The target is an MmcQ/YjbR family DNA-binding protein from Paenibacillus.

Target sequence: MNTIESIRQIALSLPGVAESVSYGTPSFKLKDKLLARFHEDGVNLVLKMDADTRDFYMQANPERYYITDHYRGYPYVLVRLSEVDLDELTGHFRQLWKEHAPKKLLRQHAAGEYGIDT

Starting nanobody, numbered sequentially along the chain: QVQLQESGGGLVQPGGSLRLSCAASGRILGIPLMSWFRQAPGKEREFVAVAPKDEGSTFYADSVQGRFTVSRDDAKNTVYLQMNSLKPEDTAVYYCAILGPISASKNRLYWGQGTQVTVSA

This is the structural model for those sequences.
Amino acid sequence: MNTIESIRQIALSLPGVAESVSYGTPSFKLKDKLLARFHEDGVNLVLKMDADTRDFYMQANPERYYITDHYRGYPYVLVRLSEVDLDELTGHFRQLWKEHAPKKLLRQHAAGEYGIDT
Amino acid sequence: QVQLQESGGGLVQPGGSLRLSCAASGRILGIPLMSWFRQAPGKEREFVAVAPKDEGSTFYADSVQGRFTVSRDDAKNTVYLQMNSLKPEDTAVYYCAILGPISASKNRLYWGQGTQVTVSA
Repeated sequence: MNTIESIRQIALSLPGVAESVSYGTPSFKLKDKLLARFHEDGVNLVLKMDADTRDFYMQANPERYYITDHYRGYPYVLVRLSEVDLDELTGHFRQLWKEHAPKKLLRQHAAGEYGIDT
Repeated sequence: QVQLQESGGGLVQPGGSLRLSCAASGRILGIPLMSWFRQAPGKEREFVAVAPKDEGSTFYADSVQGRFTVSRDDAKNTVYLQMNSLKPEDTAVYYCAILGPISASKNRLYWGQGTQVTVSA
């Protein structure tokens, strides 16, 4: 399975996440919240991440995480597809899901502990 | 305010092990990232390891991968660093750092005072 398909499956395994098109490329949304999208350049994933957390990961792994000047004012980080770690990315997606999921889905997760396939 | 207290540093021979602890005290709820950095004499501070809360995956600098293990105890707001197979190159002051929850305050990053680790024959 190629990296792009693996990322698709990770994102779509999360309850309520849907694939859409944003800026001409596949995107993954929870309700109206963009969680991630493939960048038009074909080499990056655009991942939602607050500025402080993003700055941490850019310091920790600059070969994998970076931004261009365009993103300095927006809560996103670029993840190089050639350097992505799928386990780490799964953790990011699961955390985003927990932060943005509707209360009903959060209660179902806490009460029944749904298995999220990776 | 939030205070970080490291412990567990010391002098150890190459190949030995140490376990560092860092407890966060004060009014802080749910710490998203708990981590370790280190600074050797004359060098820039460098990343060592991070333990994200909940679903996040631990991550390590290449130089320590396979030898160090980061873990956290959320009930005690404490992060640990188990350091095995220590080498002279691991000699540094080790700092814990935490990124607090998103809030109105911009000061989300807290640093400890550091604990010395010395690896020498």

All structures and binding effects here were computed rather than measured, and may be mistaken.

## Candidate 1

The starting design, as the first baseline, received K53->V, E55->D and G56->R in CDR2. Binder E55 had packed against target R94, while K53 and G56 only grazed target Q95 and G91, respectively. The predicted interaction suffered badly, and no reliable pose emerged. A shorter acid may have lost its reach, or arginine may have crowded the target helix, but the effects could not be separated.

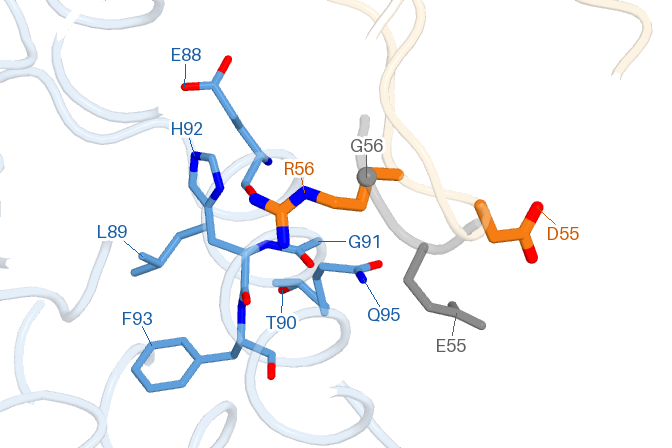
E55->D and G56->R laid onto the baseline pose near target G91, H92 and Q95, with old side chains gray, new ones orange and target residues blue. Each close-up shows one of several predicted models, with close polar atoms joined by dashes; some don't hold up in repeat predictions, and the text doesn't count them.

## Candidate 2

E55->D was paired with T58->I in CDR2 and I102->V in CDR3. E55 had rested on target R94, I102 had brushed target D50, and T58 had no lasting contact. Predicted binding was sharply reduced, with no dependable placement of the binder. The shortened acid was common to both candidates so far, which made it a suspect.

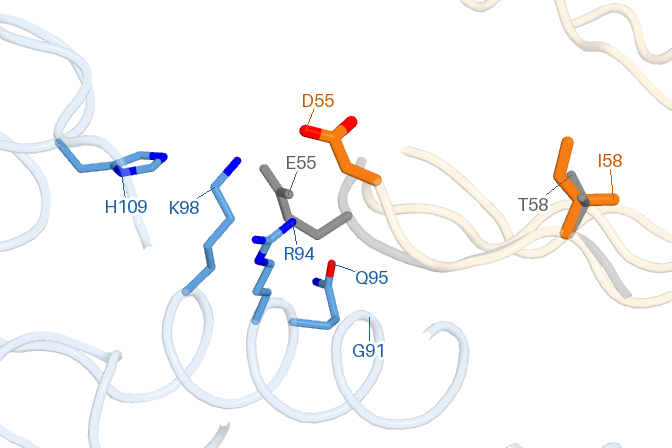
E55->D and T58->I laid onto the baseline pose, with target R94, Q95 and K98.

## Candidate 3

K53->I, E55->L and I102->L put branched hydrocarbons where the binder had met target Q95, R94 and D50, respectively, the first and last only faintly. The variant's modelled grip was far looser than before, and its pose was uncertain. Two greasy side chains in CDR2 probably suited that polar, basic stretch of the target poorly.

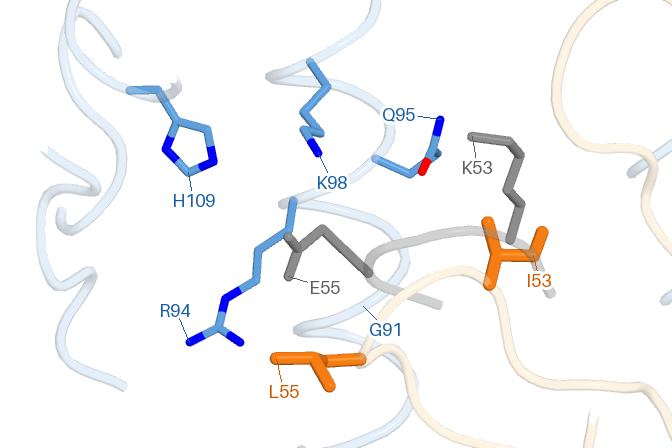
E55->L and K53->I laid onto the baseline pose, with target R94, Q95 and K98.

## Candidate 4

D54->E and E55->D exchanged the neighboring CDR2 acids, alongside I102->V. D54 had just reached target Q95 and K98, E55 lay against target R94, and I102 skimmed target D50. The substitutions left the predicted hold much looser, again without a trustworthy pose. Net charge was unchanged, so side-chain length may have mattered, though it was unclear at which position.

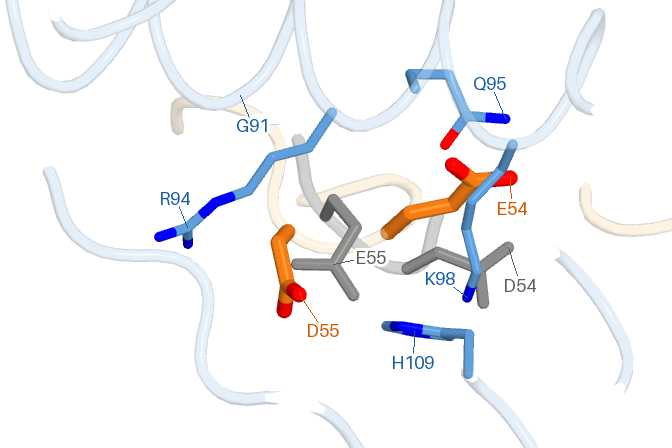
E55->D and D54->E laid onto the baseline pose, with target R94, Q95 and K98.

## Candidate 5

D54->E came with P101->K and S105->G in CDR3. D54 had lightly touched target Q95 and K98, and neither CDR3 residue had a persistent contact. Carrying these substitutions, the modelled complex appeared far more stable, and this design became the baseline.

E54 formed a salt bridge with target K98, G105 grazed target D50 and E99, and K101 found no steady partner. The pose also shifted. Binder N107 gained hydrogen bonds to target D50 and T53, and E55 packed on target G91. Binder S57 lost its hydrogen bond to the target D87 backbone, while R108 gave up its salt bridge to target D50 and its packing on D52.

Glutamate's extra methylene plausibly brought the charge within reach of the lysine, and replacing proline and serine may have let CDR3 settle differently. No single substitution could take the credit, particularly as D54->E had also been in candidate 4.

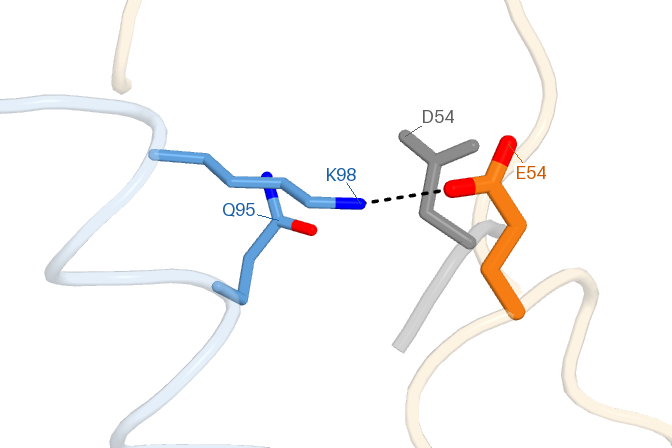
D54->E beside target Q95 and K98.

## Candidate 6

The substitutions were E55->G, T58->L and I102->V. In the new baseline, E55 packed on target G91 and R94 and formed a salt bridge with target K98, while T58 and I102 had no stable contacts. On this prediction, the combination would make binding weaker, so it was set aside. None of the new residues engaged the target consistently. Losing the glutamate's charge and packing was the likeliest cause.

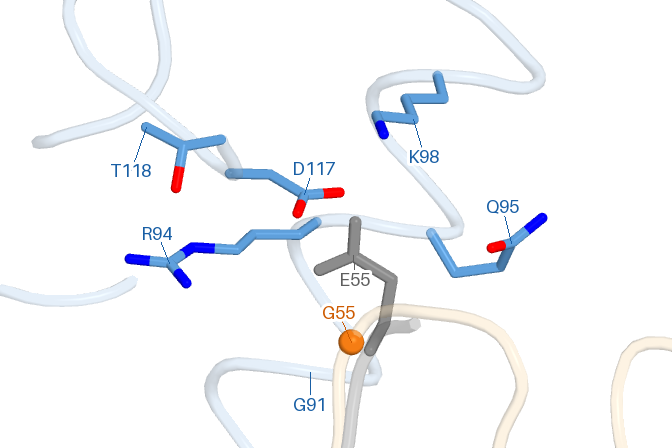
E55->G near target G91, R94, Q95 and K98.

## Candidate 7

L33->Y in CDR1, V50->L in CDR2 and G105->N in CDR3 each enlarged a residue. L33 had packed on target F56 and Y57, V50 also lay on F56, and G105 sat lightly against target D50 and E99. The computed interaction suffered severely, leaving no convincing pose. Added bulk may have overfilled the space around the F56 ring, although the loss of glycine's flexibility could also have contributed.

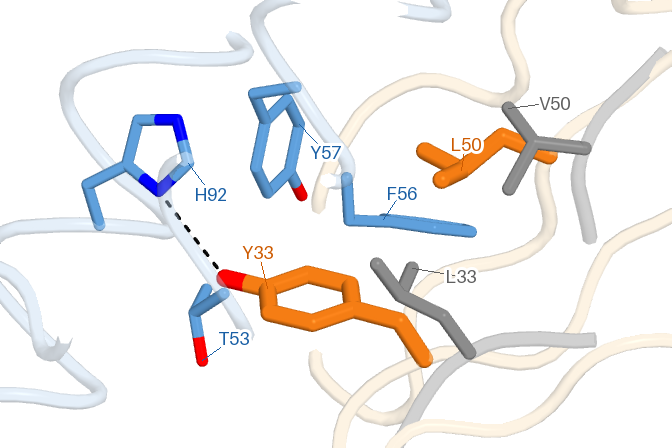
L33->Y and V50->L with target T53, F56, Y57 and H92.

## Candidate 8

S35->N alone replaced a small CDR1 residue that packed on target F56. Predicted binding fell steeply, and the binder could not be placed with confidence. Here the responsible substitution was clear. Asparagine is larger and brings an amide that needs hydrogen-bonding partners, probably a poor match for a tight space beside a phenyl ring.

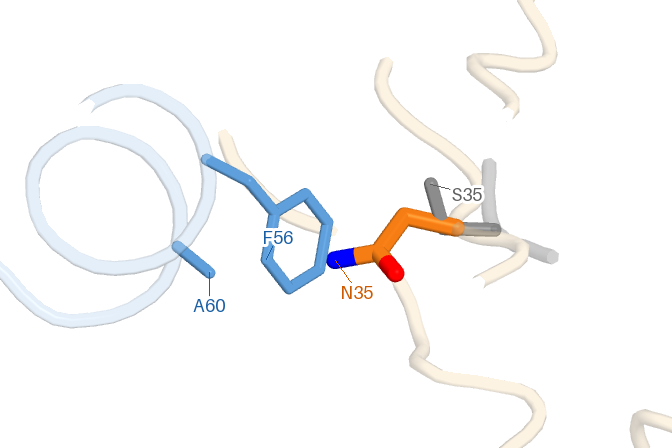
S35->N laid onto the baseline pose, with target F56 and A60.

## Candidate 9

L33->M was combined with L99->H and L109->F in CDR3. L33 had rested on target F56 and Y57, and L99 on target D52 and T53. L109 packed on target D52 and F56 and hydrogen-bonded to D52 through its backbone. The variant's predicted grip was much looser, with no well-defined pose. Reshaping three leucines together probably disturbed the fit along this helix.

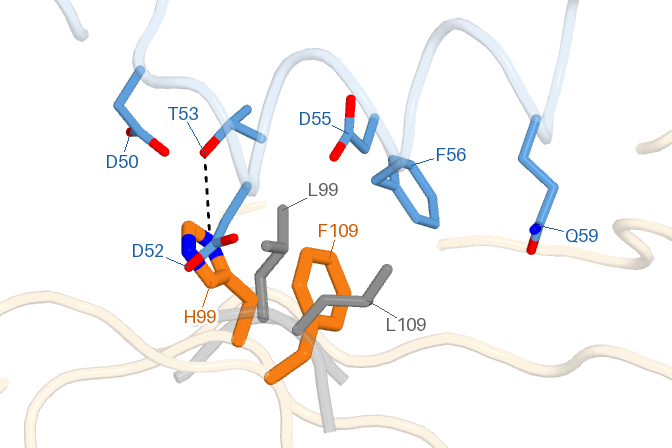
L109->F and L99->H with target D52, T53, F56 and Q59.

## Candidate 10

L33->V, N107->H and L109->R altered L33's seat on target F56 and Y57, N107's hydrogen bonds to target D50 and T53, and L109's contacts with target D52 and F56. They left the modelled hold far looser, and no credible pose remained. Arginine might have paired with the nearby aspartates, but any such gain seemed outweighed by poorer packing or hydrogen bonding.

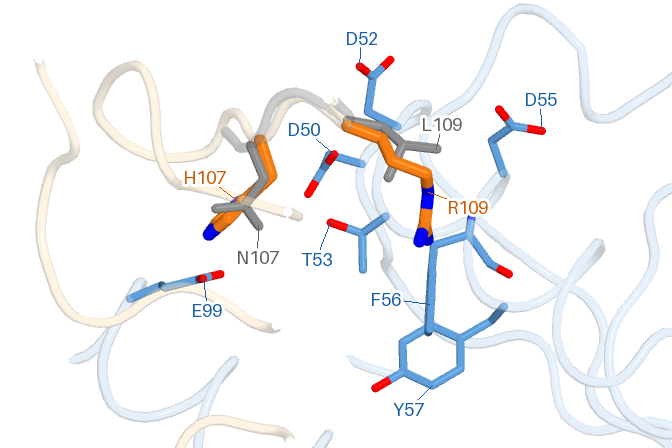
N107->H and L109->R laid onto the baseline pose, with target D50, D52, T53 and F56.

## Candidate 11

G100->V added a side chain at a CDR3 position with no regular target contact. Carrying it, the predicted complex appeared more stable, and it became the baseline. V100 made no steady contact either, so the interface did not explain the gain. A β-branched residue restricts the backbone much more than glycine and may have steadied the loop next to binder L99.

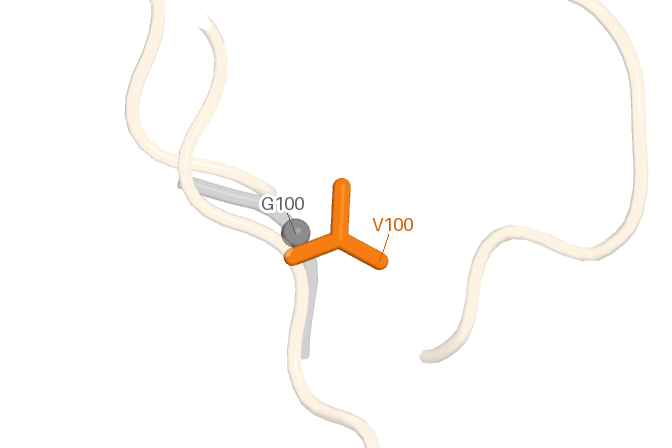
G100->V, with no target residue close enough to be drawn.

## Candidate 12

L109->F was now made alone, at the leucine that packed on target D52 and F56 and bonded to D52 through its backbone. On this prediction, it would make binding weaker, and the leucine stayed. F109 kept the same contacts, but in the binder's framework F47 gained packing on target F56 while W111 lost target Q59. The larger ring seemed to be accommodated only by rearranging its neighbors.

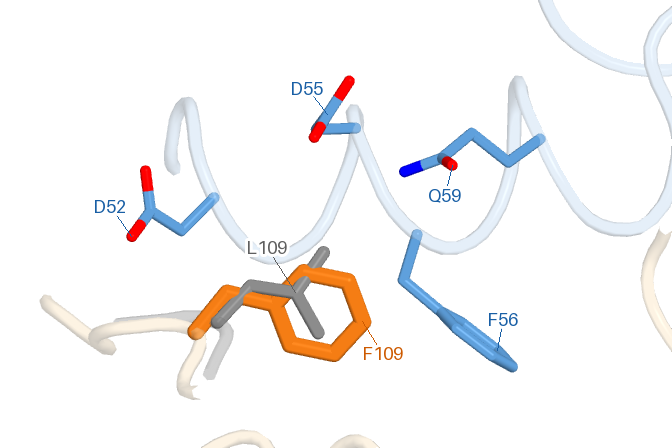
L109->F with target D52, D55, F56 and Q59.

## Candidate 13

L109->P acted on the same contacts with target D52 and F56. The predicted interaction suffered greatly, and the pose became unreliable. Proline has no backbone NH to donate and less reach than leucine, so it probably sacrificed both the hydrogen bond and the packing. That would explain why it fared worse than phenylalanine, which had kept both.

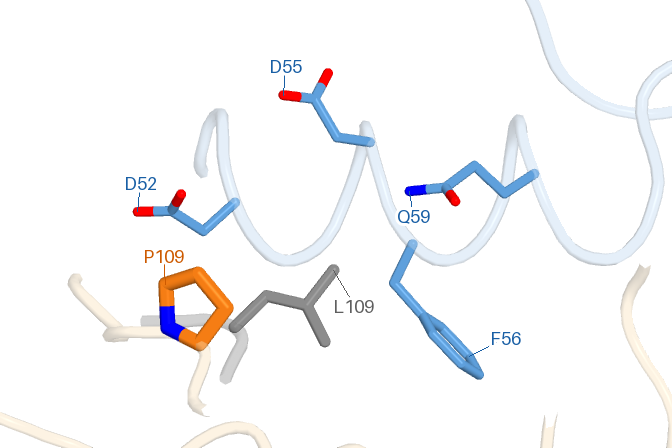
L109->P with target D52, D55, F56 and Q59.

## Candidate 14

The substitutions were L33->Q, E54->K and N107->Q. L33 had packed on target F56, and E54 had paired with target K98. N107 lay against target D50, hydrogen-bonding to it and to target T53, with a further bond to D50 through the backbone. Computed binding dropped heavily, without a settled pose. Each change was a plausible cause: an amide against an aromatic ring, a lysine facing a lysine, and a lengthened hydrogen-bonding side chain.

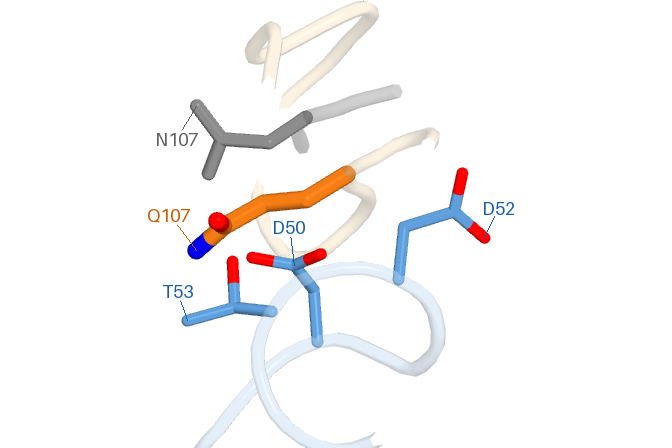
N107->Q laid onto the baseline pose, with target D50, D52 and T53.

## Candidate 15

N107->F alone replaced the asparagine bonded to target D50 and T53. The variant's expected grip was far looser than before, and no reliable pose was found. A phenyl ring cannot make those side-chain hydrogen bonds and would put hydrophobic bulk against a carboxylate. The histidine and glutamine variants, though not tested alone, were also consistent with a need for a compact polar residue.

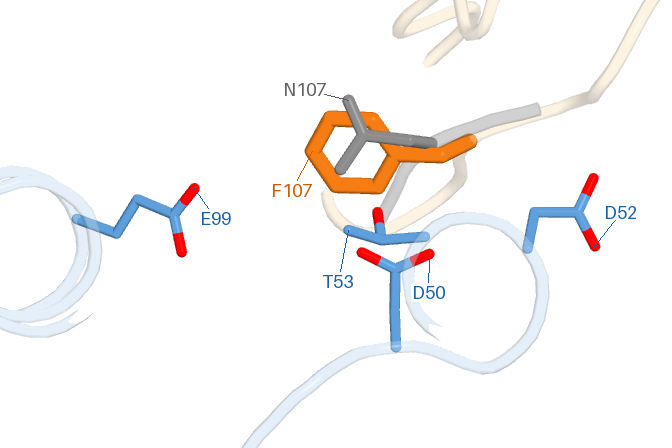
N107->F laid onto the baseline pose, with target D50, D52, T53 and E99.

## Candidate 16

L99->K put a positive charge where leucine had packed on target D52 and T53. It left the predicted hold much looser, with the binder's position unresolved. Despite the nearby aspartate, this site seemed to need leucine's branched, nonpolar shape, and a partly buried amine would be costly without a well-placed partner.

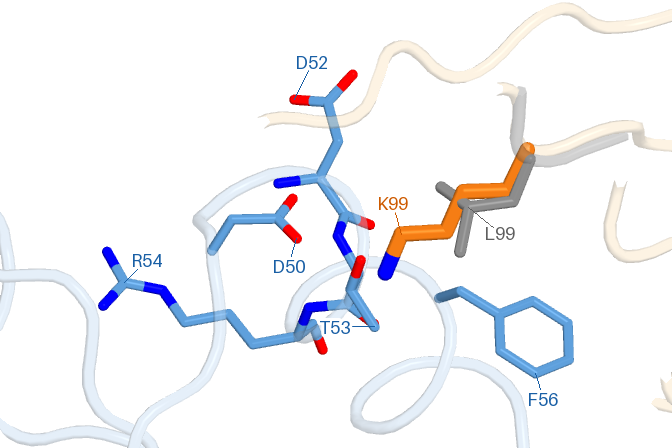
L99->K laid onto the baseline pose, with target D50, D52, T53 and F56.

## Candidate 17

F59->I changed a CDR2 residue that had no sustained target contact in the baseline. Carrying it, the modelled complex appeared about as stable as before, and the baseline was kept. I59 packed on target E88, but this apparently peripheral contact brought no clear benefit.

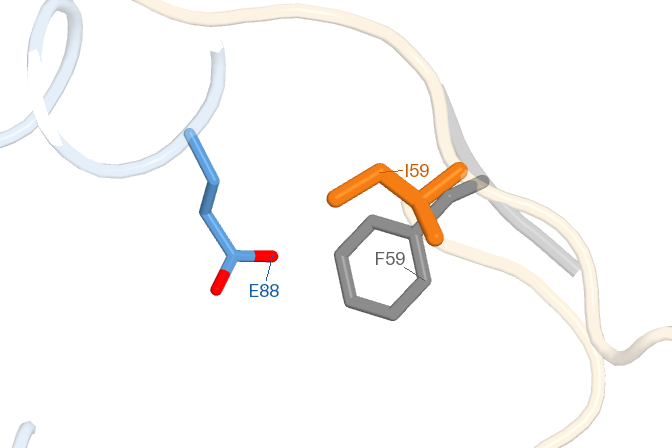
F59->I beside target E88.

## What the predictions favor

The best design was candidate 11, carrying D54->E, G100->V, P101->K and S105->G. Its predicted binding was far better than that of the starting design, and its interface was modelled with confidence.

Final sequence: QVQLQESGGGLVQPGGSLRLSCAASGRILGIPLMSWFRQAPGKEREFVAVAPKEEGSTFYADSVQGRFTVSRDDAKNTVYLQMNSLKPEDTAVYYCAILVKISAGKNRLYWGQGTQVTVSA

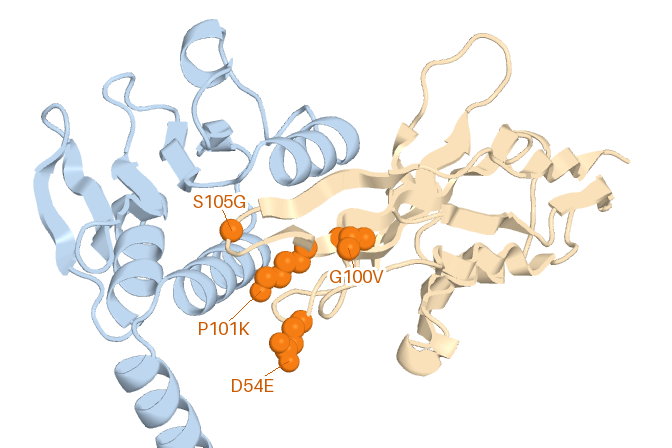
The final complex, with the target pale blue, the binder pale orange and side chains that differ from the start shown as orange spheres.

The predictions favored a close, mostly hydrophobic fit around target F56, supplied by binder L33, S35, F37, V50 and L109. Position 35 appeared to need a small side chain, and position 109 preferred leucine with its backbone free to bond to target D52. Binder L99 covered target D52 and T53. From the framework, F37, F47 and W111 packed along target Q59 and A60, and R45 hydrogen-bonded to Q59, though none of these four was varied.

Polar contacts flanked this core. The models favored asparagine at binder 107 for target D50 and T53, and glutamates at 54 and 55 for the basic patch at target R94 and K98, although the glutamates were only changed in combinations. Away from direct contact, valine was preferred to glycine at binder 100.

On these predictions, the things to avoid were extra bulk around target F56, proline at binder 109, lysine at 99, an aromatic ring at 107, and probably any shortening, neutralizing or charge reversal of the two glutamates.